# Nanobody design against an anti-sigma factor antagonist

The target is an anti-sigma factor antagonist from the Bacteroidota/Chlorobiota group.

Target sequence: MTQFLKIDNRDYLIITPGYKSIDASVSNEFKEKLINIIDEGNSYILIDLINVRYIDSIGLAGLISILKNTKDNGDIALSNLSETVKTYFRLTRMDRVFKLYNN

Starting nanobody, numbered sequentially along the chain: QVKLEESGGGLVQAGGSLRLSCAASGSTSSIDFLGWFRQAPGKEREFVADINLILDRTYYADSVKGRFTIYRDNYKNTVYLQMNSLKPEDTAVYYCNALNITVIKDYWGQGTQVTVSS

Structure prediction before any mutation:
């Protein structure tokens, strides 16, 4: 059941969180889950946000922390951002920090 | 904790060139993006160009692509904007901007006036 997507000649492990909001209530849990995935050797991750309607500043800070931790030897890409999350990313320049896809 | 000092603005005829400088000081290790916005009278501040210091990549607004070049001095916390083929539409106050993405905080300079006469 493990799924991958090839991006720029790299296999990205697809993670589809079930949260409707990535916020303070789930941010630490989600960050720990991502760190565990990276520690298992999966440093190229595509997070499919198809179920996520909202991300707050605490959730975003968590994603940025993981990206910065992997930038030399990995990547965090995002897909299927809602219009609300897209607007937030554009206002904060996160659309130029993360690779963004529709898949 | 970050201070930005712009210089290099002025009056130039259309088709001319200017080079803007922005020197960053203070807690500069926390800067992830360093670049330029501009604001014309009666208009909203708009993005011009920046350097993503995480990925070492430059990015340009469509209206300036091919005419403006952004670069930095590797030994200084200084970013430059080389503006060629200037048009009257480029007339604006140009603001240096630094972004710390960890805390999502922007720092702004005081601005430098660029005036392009026809």

All structures and binding changes described here are computational predictions, not experimental observations.

## Step 1: F33W+Y59E+T102D

With F33W+Y59E+T102D, the nanobody is a far better predicted binder. The starting sequence has no reliable placement on the target, whereas this variant settles into one. W33 in CDR1 hydrogen-bonds to the backbone of target T92 and lies against target R93, M94 and V97. E59 in CDR2 rests on target R96, while D102 in CDR3 only grazes target S57. The tryptophan has the richest contacts, but the changes arrive together, so none can claim the gain. This becomes the working design.

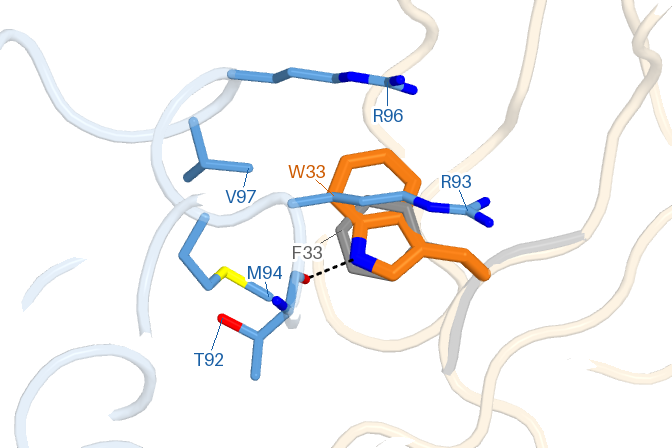
F33W near target T92, R93, M94, R96 and V97, with the old binder overlaid on the new pose; the old side chain is gray, the new one orange and the target residues blue. Each close-up shows one of several predicted models, with close polar atoms joined by dashes; the text counts only contacts that most of the models share.

## Step 2: I54Y

I54Y, in CDR2, gives a better predicted binder. The isoleucine sits against target I64 and makes a backbone hydrogen bond to target K68. Tyrosine keeps both and also packs against K68, and the nanobody's R57 now reaches target V97. A broad ring can lie along the aliphatic stem of a lysine, which plausibly explains the gain. Y54 is carried forward.

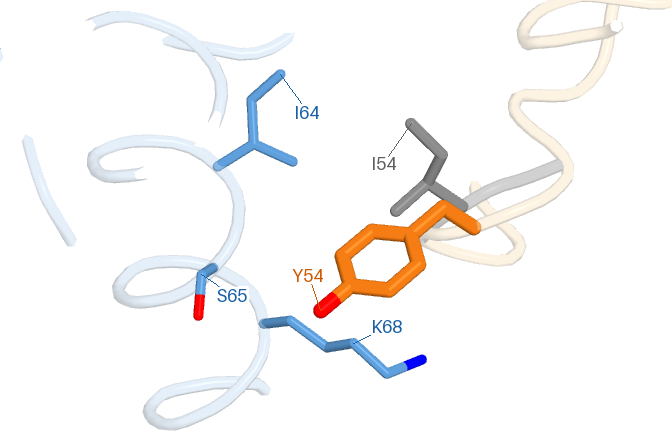
I54Y beside target I64, S65 and K68.

## Step 3: I101K+D102G+D106S

The CDR3 variant I101K+D102G+D106S is a poorer predicted binder. It docks differently, with K101 on target V97 where I101 lay on target T92. G102 makes no persistent contact, and S106 still touches target R93 but cannot form the aspartate's salt bridge. Losing that charge pair is a likely cost, though it cannot be separated from the other changes. The working design stays as it is.

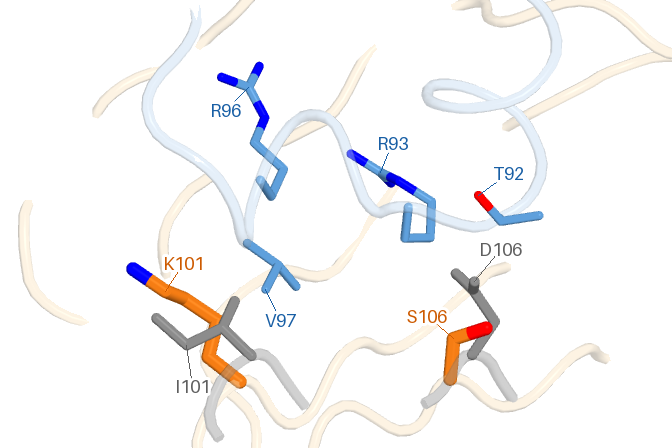
I101K and D106S with target T92, R93, R96 and V97, the old binder overlaid on the new pose.

## Step 4: L99N

L99N makes a far poorer predicted binder. In the working design this CDR3 leucine nestles against target T92 and R93; with asparagine, no convincing complex forms. The two side chains are similar in size, so the site probably needs a nonpolar surface that an amide cannot supply. L99 stays.

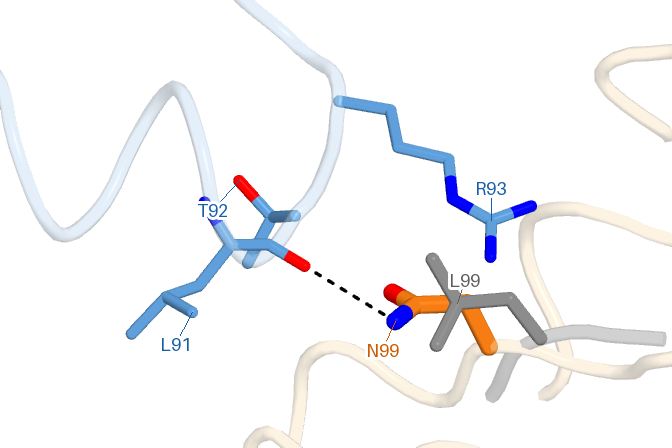
L99N next to target L91, T92 and R93.

## Step 5: D50W

The D50W variant is a much poorer predicted binder. D50 in CDR2 forms salt bridges with two target arginines, R93 and R96. Tryptophan removes the charge and adds a large ring, and the nanobody no longer docks reliably. Either lost charge or crowding could be responsible. The change is dropped.

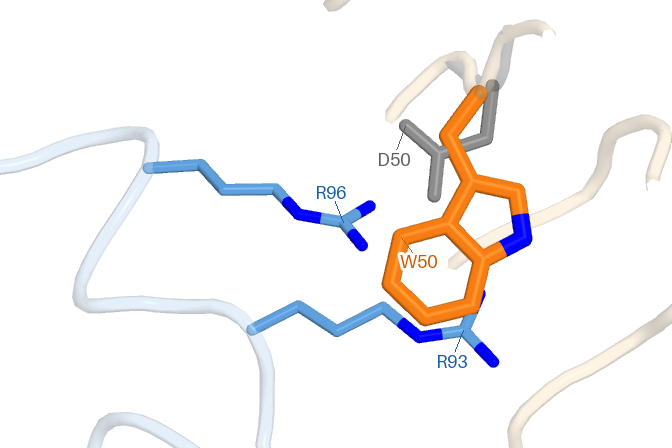
D50W with target R93 and R96, the variant overlaid on the earlier pose.

## Step 6: N52L+Y54T+D102S

N52L+Y54T+D102S leaves predicted binding about the same. In CDR2, L52 packs against target M94, which the asparagine only brushed. T54 keeps the backbone hydrogen bond to target K68 but gives up the ring's contacts with I64 and K68, and the nanobody's L55 loses target V97. S102 is as marginal at target S57 as the aspartate was. A gain at 52 may be offsetting a loss at 54. The working design is unchanged.

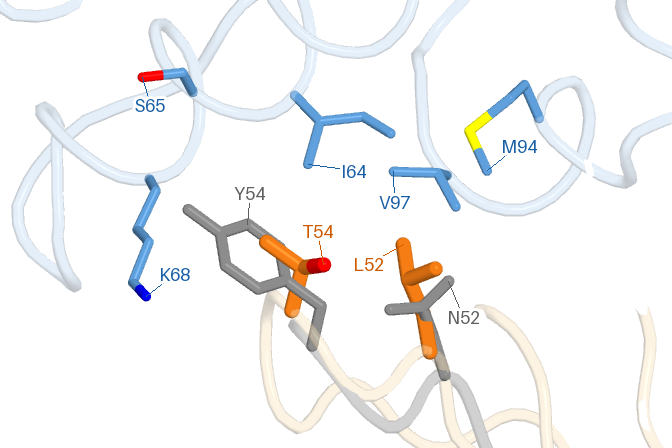
Y54T and N52L among target I64, S65, K68, M94 and V97.

## Step 7: N97W

With N97W, the design is a far poorer predicted binder. The nanobody's N97, at the base of CDR3, hydrogen-bonds to target R93, and the tryptophan variant has no dependable pose. An indole lacks the amide oxygen that can accept a bond from arginine, and it is probably too bulky here as well. N97 is retained.

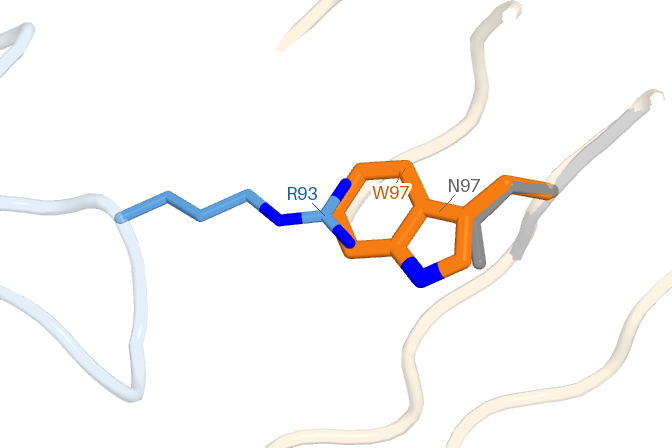
N97W beside target R93, the variant overlaid on the earlier pose.

## Step 8: L55P

L55P yields a much poorer predicted binder. This CDR2 leucine touches target I64, K68 and V97, and with proline the placement becomes uncertain. Proline has less reach and restricts the backbone, so it may also distort the loop where neighbouring Y54 bonds to the target. The leucine stays.

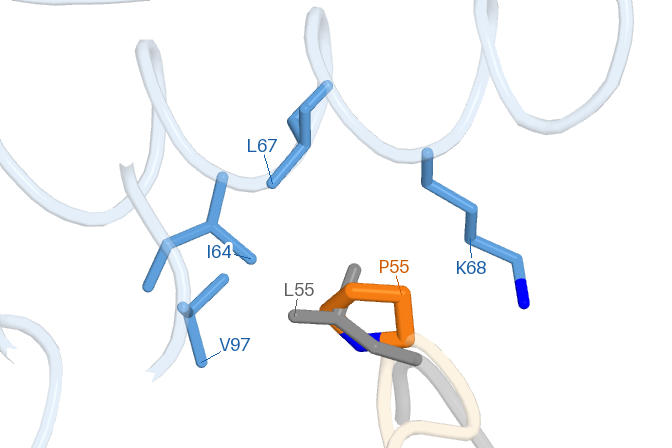
L55P with target I64, L67, K68 and V97, the variant overlaid on the earlier pose.

## Step 9: D50L

D50L is a far poorer predicted binder than the working design. The salt bridges to target R93 and R96 are again removed, and again no reliable complex emerges. Leucine is much closer to aspartate in size than tryptophan is, so the two results together point to the missing carboxylate more than to bulk. D50 is kept.

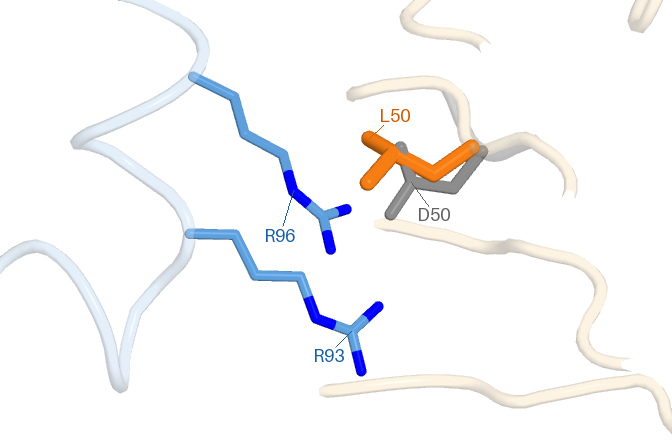
D50L facing target R93 and R96, the variant overlaid on the earlier pose.

## Step 10: L55M+R57T+D102G

Combining L55M+R57T+D102G produces a much poorer predicted binder. M55 keeps the leucine's contacts and adds target L67. T57, also in CDR2, still touches target V97 but lacks the arginine's hydrogen bond to its backbone, and G102 loses the faint contact with target S57. Elsewhere, the nanobody's W33 gains target R96, while its framework F37 loses R93. These modest shifts do not readily explain so large a drop. None of the changes is adopted.

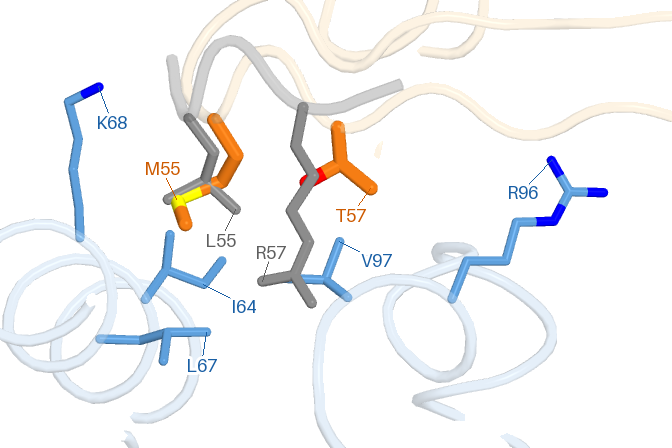
L55M and R57T near target I64, L67, K68, R96 and V97.

## Step 11: Y54F+L99I+I101P

Y54F+L99I+I101P is a far poorer predicted binder. The original residues cover target I64 and K68 from position 54, T92 and R93 from 99, and T92 from 101; the variant has no trustworthy pose. Removing the tyrosine hydroxyl looks mild, whereas a beta-branched residue and a proline close together could reshape CDR3, but the cause is not isolated. The working design stands.

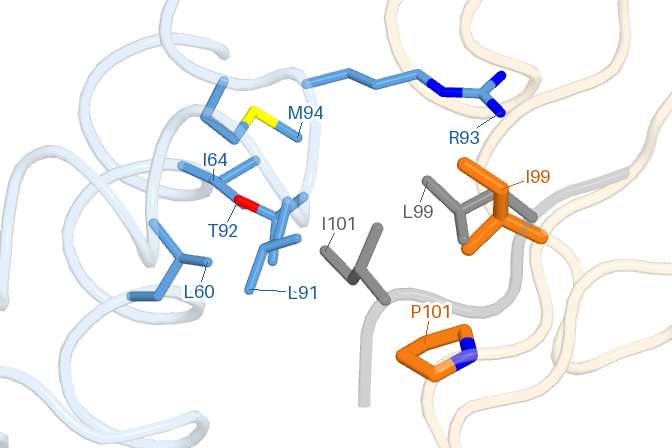
L99I and I101P with target L60, I64 and L91 through M94, the variant overlaid on the earlier pose.

## Step 12: N52R+Y54I+I104L

N52R+Y54I+I104L gives a much poorer predicted binder, with no settled placement. R52 brings a long, charged side chain to a position beside the target's nonpolar M94. Y54I undoes the improvement of step 2, and I104L alters the CDR3 residue that fits against target Y88, L91 and T92. Any of the three could contribute, and all are discarded.

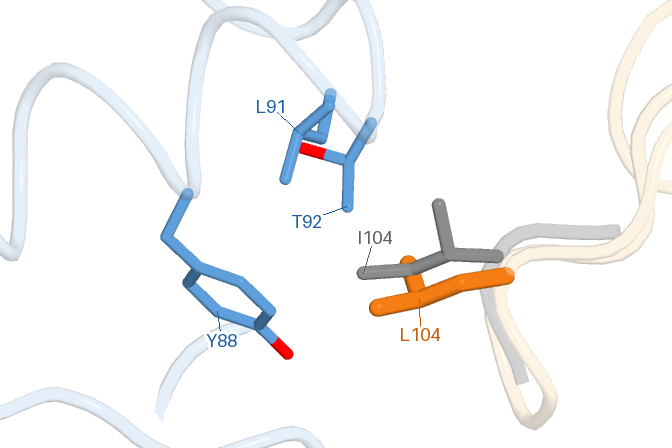
I104L with target Y88, L91 and T92, the variant overlaid on the earlier pose.

## Step 13: E59Y

Restoring the starting tyrosine with E59Y makes a better predicted binder. Glutamate lies against target R96 without forming a salt bridge, while tyrosine covers both R96 and V97. The nanobody's W33 also gains target R96 and its L55 gains target L67, although its R57 loses both the hydrogen bond and the packing with target V97. Even beside an arginine, an aromatic face seems more useful here than an opposite charge. Y59 joins the working design.

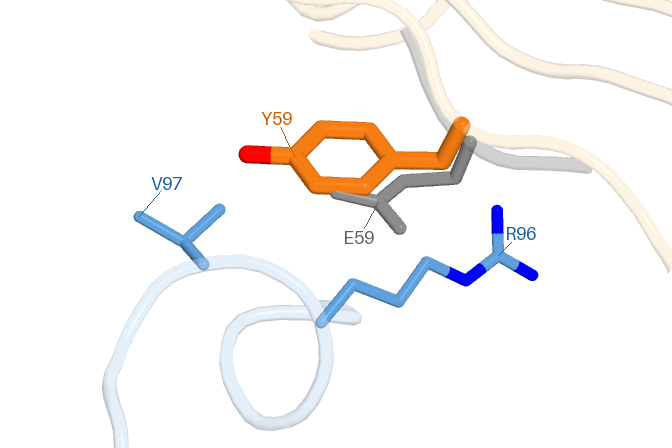
E59Y beside target R96 and V97.

## Step 14: W33F+N52F+D102T

With W33F+N52F+D102T, the nanobody is a better predicted binder. F33 keeps target R93, M94 and V97, giving up R96 and the hydrogen bond to the T92 backbone. Where N52 scarcely met target M94, F52 spans I64, M94 and V97, and the nanobody's L55 withdraws from I64 and V97. T102 still only skims target S57. Filling the hydrophobic patch from position 52 is the most plausible source of the gain, though that change is not tested alone. All three enter the working design.

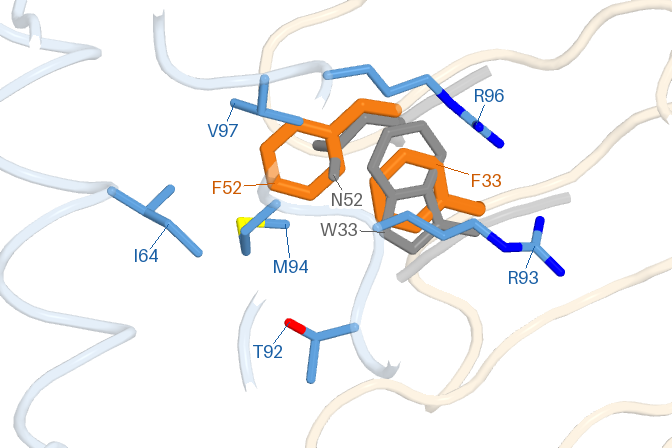
W33F and N52F among target I64, T92, R93, M94, R96 and V97.

## Step 15: F33Y+Y59L+L99I

The F33Y+Y59L+L99I variant is a far poorer predicted binder and cannot be placed with confidence. It adds a hydroxyl to the ring facing target R93, M94 and V97, removes the ring on target R96 and V97, and alters the branching against target T92 and R93. L99I also appears in step 11, which makes it a suspect, but both times it has company. The working design is retained.

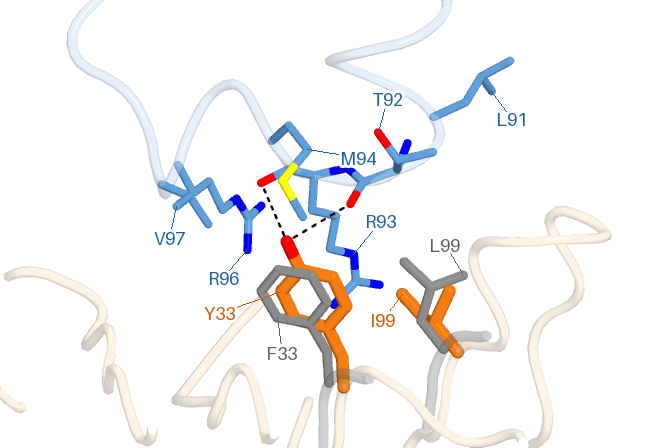
F33Y and L99I with target L91 through M94, R96 and V97, the variant overlaid on the earlier pose.

## Step 16: N97Q+L99R+I101V

In CDR3, N97Q+L99R+I101V makes a much poorer predicted binder. Q97 preserves the hydrogen bond to target R93, and V101 still rests on target T92. R99 bonds to the backbone of target L91, but it leaves T92 and puts a positive charge close to R93. The nanobody's R57 regains its bond to the backbone of target V97, while F33 loses V97, F37 loses R93, and Y54 loses its backbone bond to K68. Charge repulsion may be unsettling the wider interface. These changes are not kept.

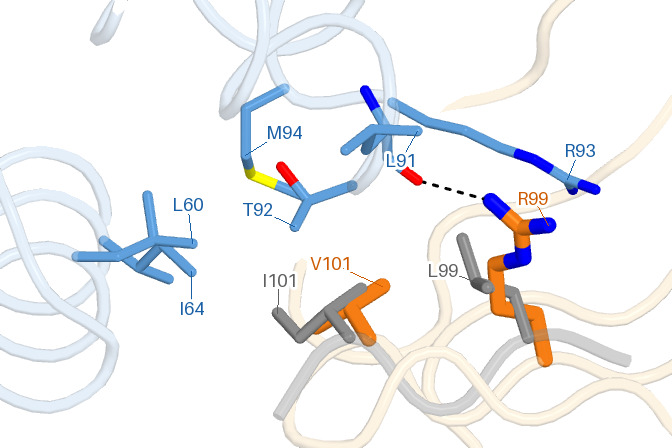
L99R and I101V near target L60, I64 and L91 through M94.

## The resulting design

The best design is the one from step 14: QVKLEESGGGLVQAGGSLRLSCAASGSTSSIDFLGWFRQAPGKEREFVADIFLYLDRTYYADSVKGRFTIYRDNYKNTVYLQMNSLKPEDTAVYYCNALNITVIKDYWGQGTQVTVSS

It is a far better predicted binder than the start and has a confidently modelled interface. All three changes from step 1 have been reversed, so it differs from the start only by N52F+I54Y.

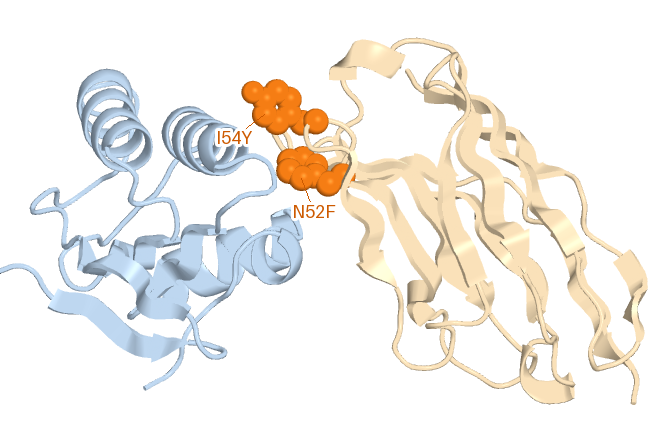
The whole final complex, with the target pale blue, the binder pale orange and the side chains that differ from the start as orange spheres.

## What this target wants

The predictions favor a binder that satisfies the target's R93 and R96. The nanobody's D50 pairs with both, while D106 adds a salt bridge and N97 a hydrogen bond to R93. Aromatic residues pack around these arginines, with F33 and F37 on R93, and F47 and Y59 on R96.

They also favor aromatic coverage of the neighbouring surface, with the nanobody's F52 on target I64, M94 and V97, and its Y54 on I64 and K68. Aliphatic side chains complete the interface: L55 on target L67 and K68, L99 and I101 on T92, and I104 on Y88, L91 and T92. Position 102 makes little contact in any form.

The clearest things to avoid, each a far poorer predicted binder as a single change, are swapping the acid at 50 for a hydrophobic residue, tryptophan at 97, asparagine at 99 and proline at 55. Every variant that replaces L99 fares badly, and a positive charge near target R93 also looks unfavorable, though that evidence comes from combined changes.